# Mutating a minibinder against ThiS

The target is the thiamine biosynthesis protein ThiS from Saganbacteria, possibly just one domain of it: MKIIVNGKEYQFEKELTVFTLLQYFNLNPYRIVVQINESEVVPKESFQKYKVKNGDRVEFVKFMAGG

The starting design is an 87-residue minibinder: EVEIIEEEDGNKTKITAKAGDLEISNPDPPSDSSTFVLNVKKNGKSMRIKVDLMRPVPKSSKKMKRLLRLIYENGSDIIEDLLEEDQ

Co-folded model of the target and the binder:
């Protein structure tokens, strides 16, 4: 399966949920907005059930305190 | 009902997204190639929040407006959690 994450291509041998993808990138699911194909936003309560499809473009927006 | 406001002052453009008592704005140029800072105001309180896009920050105001709308509509719970933790 091939997907694009924040503009970079990645290849995985099996289906992934949004939650598993976040774990692969070591990202905190409580601090991330996830957008699919420049349109659909995956709400955090759906992270564990949303299956990423071959060819999906996934955008992560990470929030951090401070600045 | 999110209101997007673009203000120009010389060569600078400030973009603000607001509805109700929550307001977010992009006051400064990005701190590096993939992050930028939001000024957040709610109920008389304000703080700065860093946003990491994990890819280059868009340079066009059109894309920045779309990004701020996305953040307001879909990231407000995260922002409010950060405001409560910083008290």
């Amino acid at each position: 399966m091939k997907i694009i994450v924040n503009g970079k291509e990645y290849q995985f041998e099996k289906e992934l949920t949004v939650f598993t993808l976040l774990q692969y990138f070591n990202l905190n699911p409580y601090r991330i907005v996830v957008q699919i194909n420049e349109s659909e936003v995956v709400p955090k309560e759906s992270f564990q059930k949303y299956k990423v499809k071959n060819g999906d473009r996934v955008e992560f927006v990470k929030f951090m305190a401070g600045g | 009902e999110v209101e997007i406001i673009e203000e120009e002052d010389g060569n600078k453009t400030k973009i603000t997204a607001k509805a109700g008592d929550l307001e977010i704005s992009n006051p400064d140029p990005p701190s590096d190639s993939s992050t930028f800072v939001l000024n957040v105001k709610k109920n008389g309180k304000s703080m700065r929040i860093k946003v990491d896009l994990m890819r280059p920050v868009p340079k066009s105001s059109k894309k920045m407006k779309r990004l701020l709308r996305l953040i307001y509509e879909n990231g407000s719970d995260i922002i409010e959690d950060l405001l409560e933790e910083d008290q």

The site centres on the target's C-terminal strand and tail, E59 to G67. The binder's fifth strand pairs with this stretch through backbone hydrogen bonds, and the following loop, L53 to R55, reaches target N6, L27 and E59 to V61. The binder's helix lies across target R31, I32, V33, Q35, V41 and F63.

Everything said here about structure and binding comes from computational prediction rather than measurement. Each design is made from, and compared with, the best design so far.

## 1. R55L

The change is R55L, and the predicted effect is a looser hold on the target. In the binder's loop, R55 touches target N6 and forms a salt bridge with target E59. Leucine keeps the N6 contact but cannot pair with an acid, which probably accounts for the loss. Binder R48 and K50 also lose their backbone hydrogen bonds to target G66. The starting design stays.

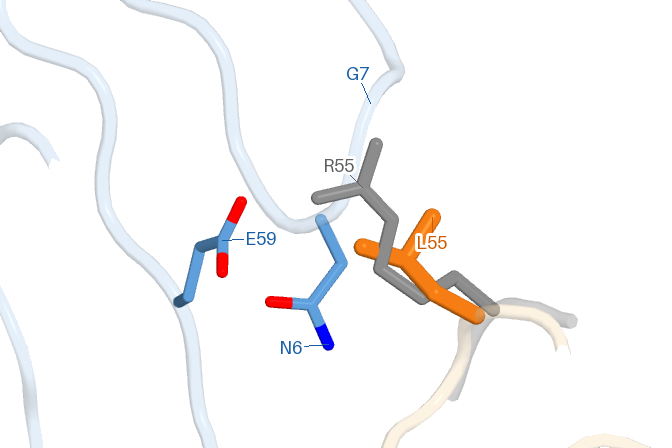
R55L beside target N6, G7 and E59, with the old side chain gray, the new one orange and target residues blue. Each close-up shows one of several predicted models, with close polar atoms joined by dashes; some don't hold up in repeat predictions, and the text doesn't count them.

## 2. D52P, L53A, R55T, L70R

Together, D52P, L53A, R55T and L70R render the binder far less sticky in the prediction. No reliable placement on the target emerges, so we can only reason from the old contacts. Strand residue D52 makes a backbone hydrogen bond with target K62, and proline, lacking an amide hydrogen, suits strand pairing poorly. Binder L53, R55 and L70 meet target V61, E59 and Q35, respectively. Any of the mutations could contribute, and none is kept.

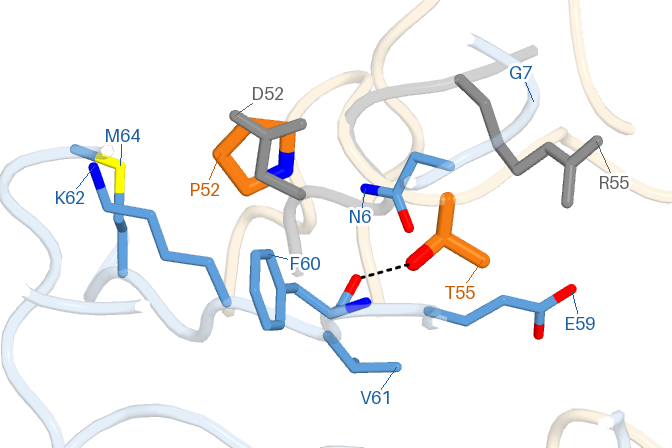
D52P and R55T near target N6 and E59 to K62.

## 3. D77Q

With D77Q, the modelled complex stays about as strong as before. The helix loses its salt bridge to target K44, and glutamine finds no lasting partner. Salt bridges evidently differ in value: this one seems dispensable. The mutation is not carried forward.

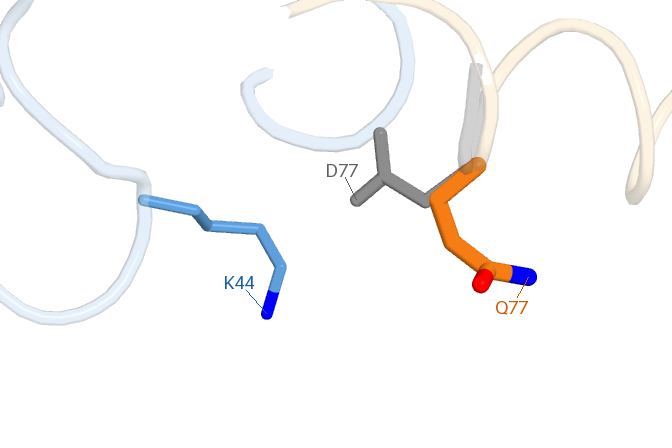
D77Q with target K44.

## 4. L70F

If we introduce L70F, we see tighter predicted binding. On the helix, leucine reaches only target Q35, whereas phenylalanine spreads over V33, Q35 and V41. The broad ring probably buries more of this largely nonpolar patch. Binder M47 and I49 also gain contact with target A65 and F63, respectively. This becomes the best design so far.

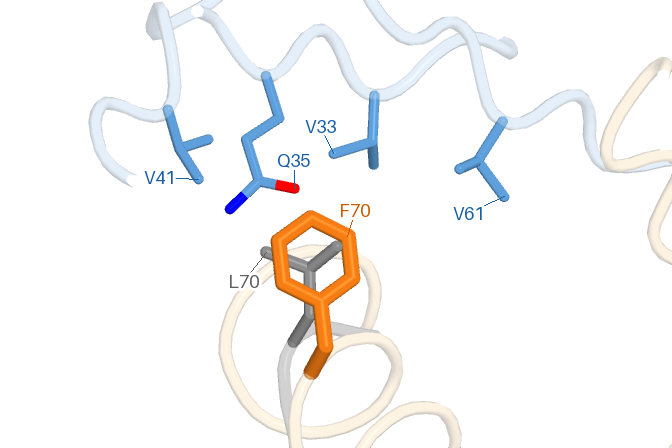
L70F among target V33, Q35, V41 and V61.

## 5. V37I

The change is V37I, and the computed hold is neither tighter nor looser. In the fourth strand, both side chains rest against target G67, whose lack of a side chain may leave the extra carbon little to bury. Binder M54 loses contact with target F60 at no evident cost. V37 stays.

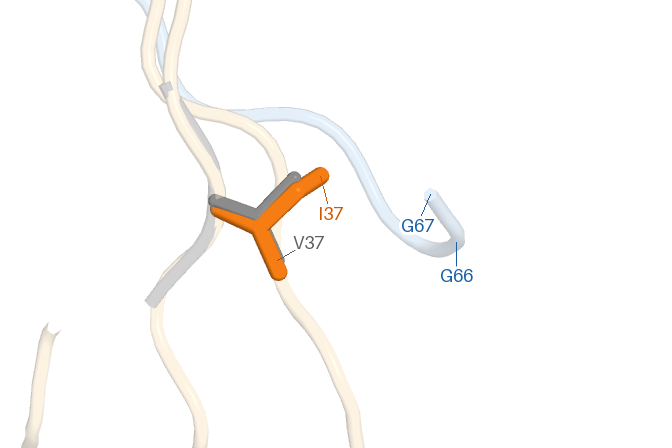
V37I next to target G66 and G67.

## 6. I49V, V57A

In the model, I49V and V57A leave the binder no more or less sticky. Valine at strand position 49 still reaches target F63, while loop position 57 has no regular partner in either form. Binder L82 picks up target M64 without apparent benefit. Neither mutation is adopted here.

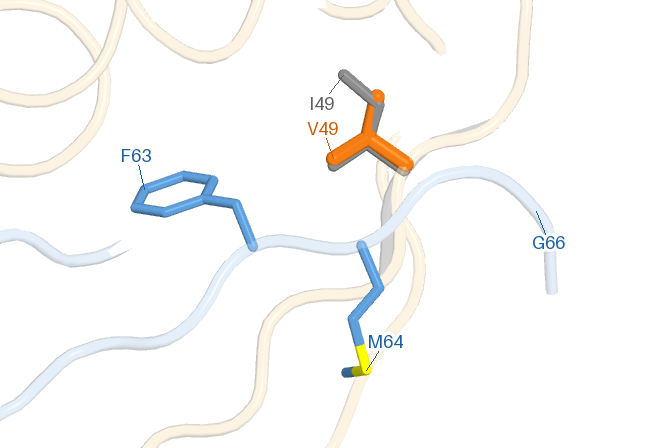
I49V with target F63, M64 and G66.

## 7. L82A

Owing to L82A, the predicted complex weakens. Near the end of the helix, L82 nestles against target R31 and A65, which alanine is too short to reach. Binder V37, M47 and R48 also lose contacts along the target's tail, A65 to G67, suggesting that leucine helps seat it. L82 is retained.

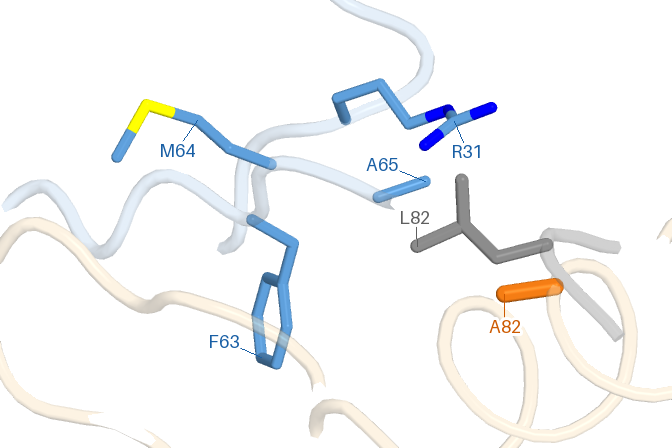
L82A facing target R31, F63, M64 and A65.

## 8. D52S, D81K, L82I, E85L

If we introduce D52S, D81K, L82I and E85L, we expect looser binding. Binder S52 preserves the backbone bond to target K62, and I82 touches target R31, F63 and A65. However, L85 cannot replace the glutamate's salt bridge with R31, and K81 puts a positive charge near that arginine. Poorer charge matching is plausible, though unproven in this combination. Binder M47 and M54 also lose target A65 and K62, respectively. The set is dropped.

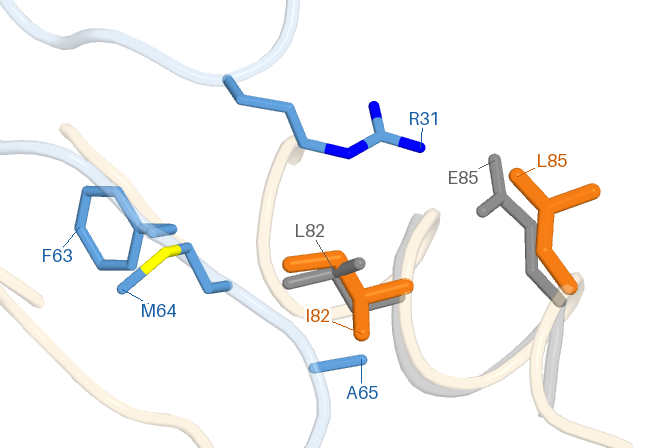
L82I and E85L near target R31, F63, M64 and A65.

## 9. I49V, K63E

The changes are I49V and K63E, and the predicted hold is essentially unchanged. Binder V49 again preserves contact with target F63. The binder's own position 63, in the helix, does not engage the target with either charge, which may explain why the reversal is tolerated. The L70F design remains the best so far.

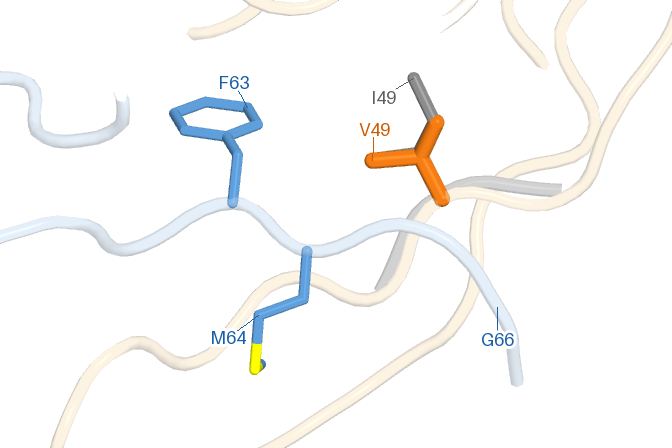
I49V alongside target F63, M64 and G66.

## 10. N11D, T35K, M54L, R55T

N11D, T35K, M54L and R55T make the modelled binder much less sticky. In its loop, L54 keeps target L27 and F60 but loses N6 and K62, while T55 gives up the bridge to target E59. Binder contacts with target G66 and G67 also disappear. Binder K35 newly touches target M64, and D11 stays clear of the interface. The loop is the likeliest culprit, given design 1. Nothing is kept.

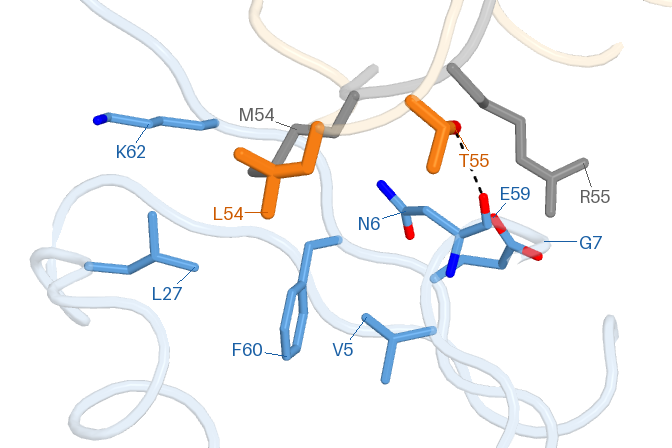
M54L and R55T with target N6, L27, E59, F60 and K62.

## 11. L53A, R55T, K65R, N74Q

Owing to L53A, R55T, K65R and N74Q, the computed complex weakens sharply. Binder L53 rests on target V61 and hydrogen-bonds through its backbone to target N6; alanine only grazes them. T55 again lacks the bridge to target E59, and contacts with the target's tail are lost. In the helix, R65 has no partner, Q74 adds target V33, and binder R66 and D77 form salt bridges with target E38 and K44. These gains apparently cannot offset the losses, and the set is discarded.

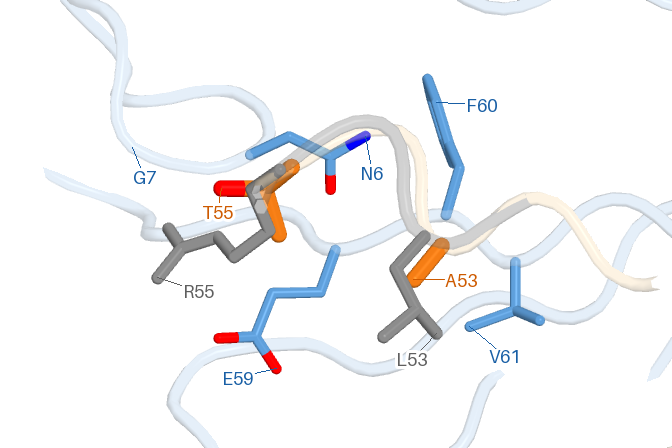
L53A and R55T near target N6, E59, F60 and V61.

## 12. I24L, M47A

If we introduce I24L and M47A, the prediction is tighter binding. Position 24, in the third strand, makes no lasting target contact either way, and shortening M47 in the fifth removes its contact with target A65. Binder L82 gains target M64, but V37, I49 and K50 lose interactions with target G67, F63 and G66, respectively. The contacts do not explain the improvement, and neither mutation can be credited alone. Both join L70F in the best design so far.

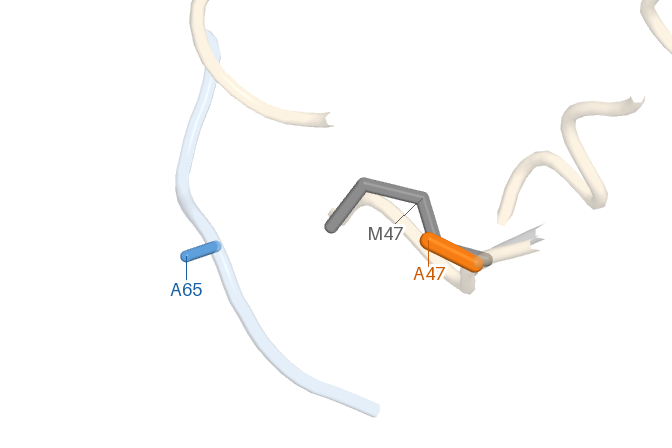
M47A beside target A65.

## 13. R48K, R55G, F70P, L82I

The changes are R48K, R55G, F70P and L82I, and the expected hold is far looser. Binder K48 keeps its backbone bond to target G66, but G55 has no side chain to offer target E59. P70 loses target V33 and may distort the helix, while I82 loses target M64. New contacts from binder M54 and I71 apparently do not compensate. Blame cannot be divided, and none of the mutations is kept.

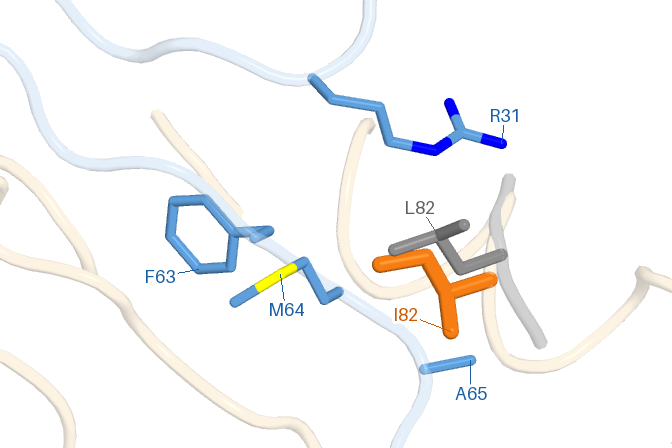
L82I with target R31, F63, M64 and A65.

## 14. L53F, R55Y, F70Y, L82F

L53F, R55Y, F70Y and L82F render the binder far less sticky in the model. Binder F53 still meets target V61 but loses the backbone bond to target N6. Y55 hydrogen-bonds to target E59, a neutral and perhaps inadequate substitute for the salt bridge. Y70 loses target V41, possibly because its hydroxyl suits that nonpolar surface poorly, and F82 keeps leucine's partners. More aromatic bulk is no general recipe, and the set is dropped.

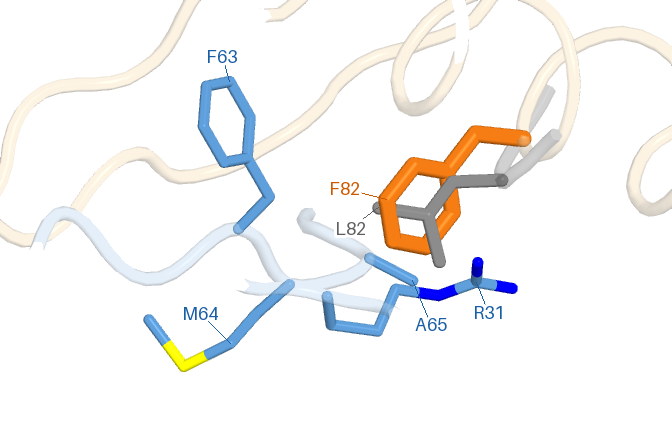
L82F against target R31, F63, M64 and A65.

## 15. K12E, M54L, R55T, F70L

With K12E, M54L, R55T and F70L, the predicted complex weakens greatly. Binder position 12 lies outside the interface, and L54 trades target N6 and L27 for F60. T55 forfeits the bridge to target E59, and L70 touches only target Q35, giving up V33 and V41. Designs 1 and 4 suggest that both of these losses matter. The best design so far is unchanged.

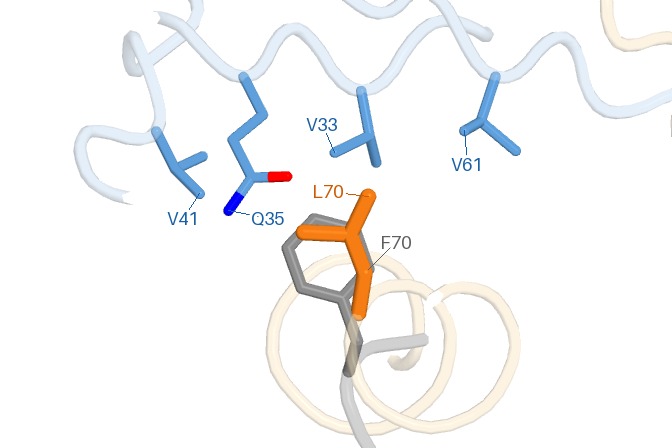
F70L among target V33, Q35, V41 and V61.

## 16. N26A

If we introduce N26A, predicted binding holds steady. Neither side chain at this third-strand position engages the target, so the interface presumably has little to gain or lose. N26 stays.

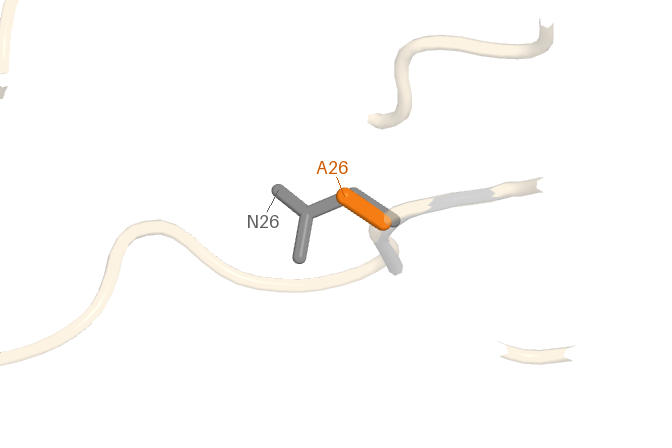
N26A, with no target residue close enough to be drawn.

## 17. I78Q, E85Q

The changes are I78Q and E85Q, and the modelled hold is looser. On the helix, I78 fits against target R31, I32 and F63. Glutamine still reaches R31 and F63 and hydrogen-bonds to the I32 backbone, but brings a polar amide into a hydrophobic contact. Binder Q85 reduces the R31 salt bridge to a hydrogen bond. Either change could be costly, and neither is kept.

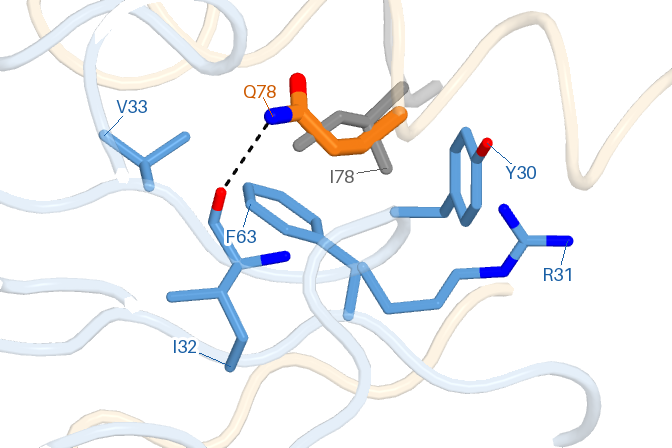
I78Q with target Y30, R31, I32, V33 and F63.

## 18. D52Q, M54Y

D52Q and M54Y make the binder less sticky in the prediction. Its Q52 keeps the backbone bond to target K62 but loses the packing contact and the negative charge beside that lysine. Y54 touches target N6 but no longer L27, perhaps because a rigid ring adapts less well than methionine. Binder L53 loses its backbone bond to N6, although K50 regains one to target G66. Both mutations are left behind.

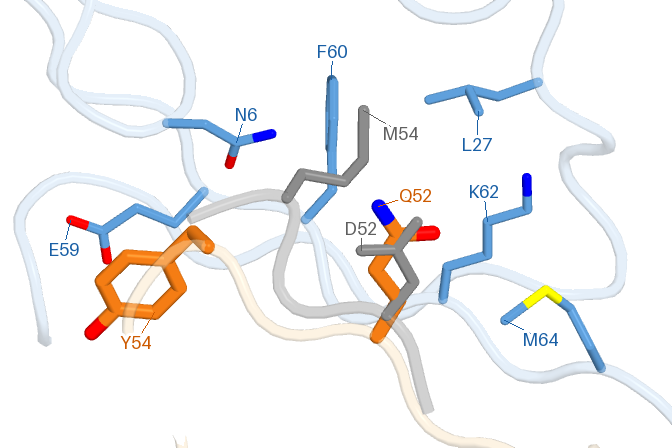
D52Q and M54Y near target N6, L27, F60 and K62.

## 19. E8R, I49V, L68M, L83F

Owing to E8R, I49V, L68M and L83F, the computed complex strengthens. Binder I49 only brushes target F63, M64 and G66, whereas valine settles against F63. Positions 8, in the first strand, and 68 and 83, in the helix, have no regular target partners before or after. The fit at 49 may help, but designs 6 and 9 included I49V on an earlier background without benefit, so the cause remains uncertain. All four mutations are carried forward.

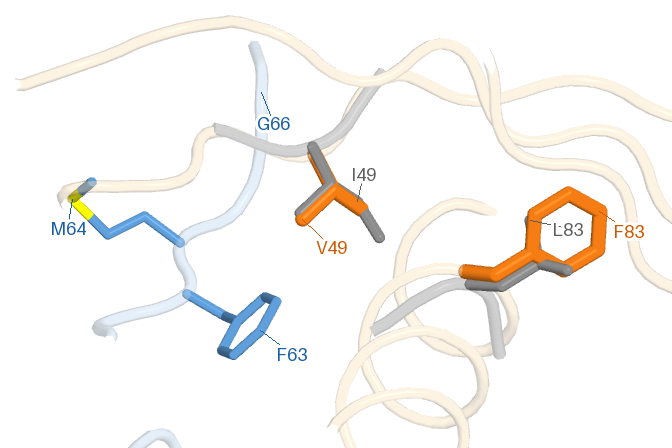
I49V and L83F, with target F63, M64 and G66.

## The best design

Design 19 is the best overall: EVEIIEERDGNKTKITAKAGDLELSNPDPPSDSSTFVLNVKKNGKSARVKVDLMRPVPKSSKKMKRLMRFIYENGSDIIEDLFEEDQ

It carries E8R, I24L, M47A, I49V, L68M, L70F and L83F. It is predicted to bind far better than the starting design, and its interface is modelled with confidence.

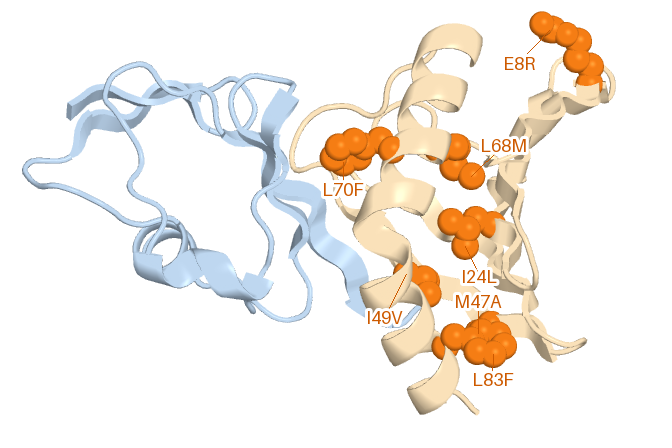
The whole final complex, with the target pale blue, the binder pale orange and side chains that differ from the start as orange spheres.

## What this target wants

The predictions favor a binder strand that pairs with target K62, M64 and G66 through the backbones of D52, K50 and R48. Hydrophobic binder side chains, V49, V51, I71, I78, I79 and L82, gather around target F63.

Single mutations give the clearest preferences: arginine at binder position 55 for target E59, phenylalanine at 70 to span target V33, Q35 and V41, and leucine rather than alanine at 82 to reach target R31 and A65. Combined mutations more tentatively support keeping binder D52, L53, M54 and I78, along with E85 opposite target R31. The bridge from binder D77 to target K44 appears optional.

Above all, the predictions favor preserving the binder's loop from 53 to 55, since every design that alters it fares worse. They also argue, less directly, for avoiding proline in the paired strand or helix, a polar side chain at 78, and extra positive charge near target R31.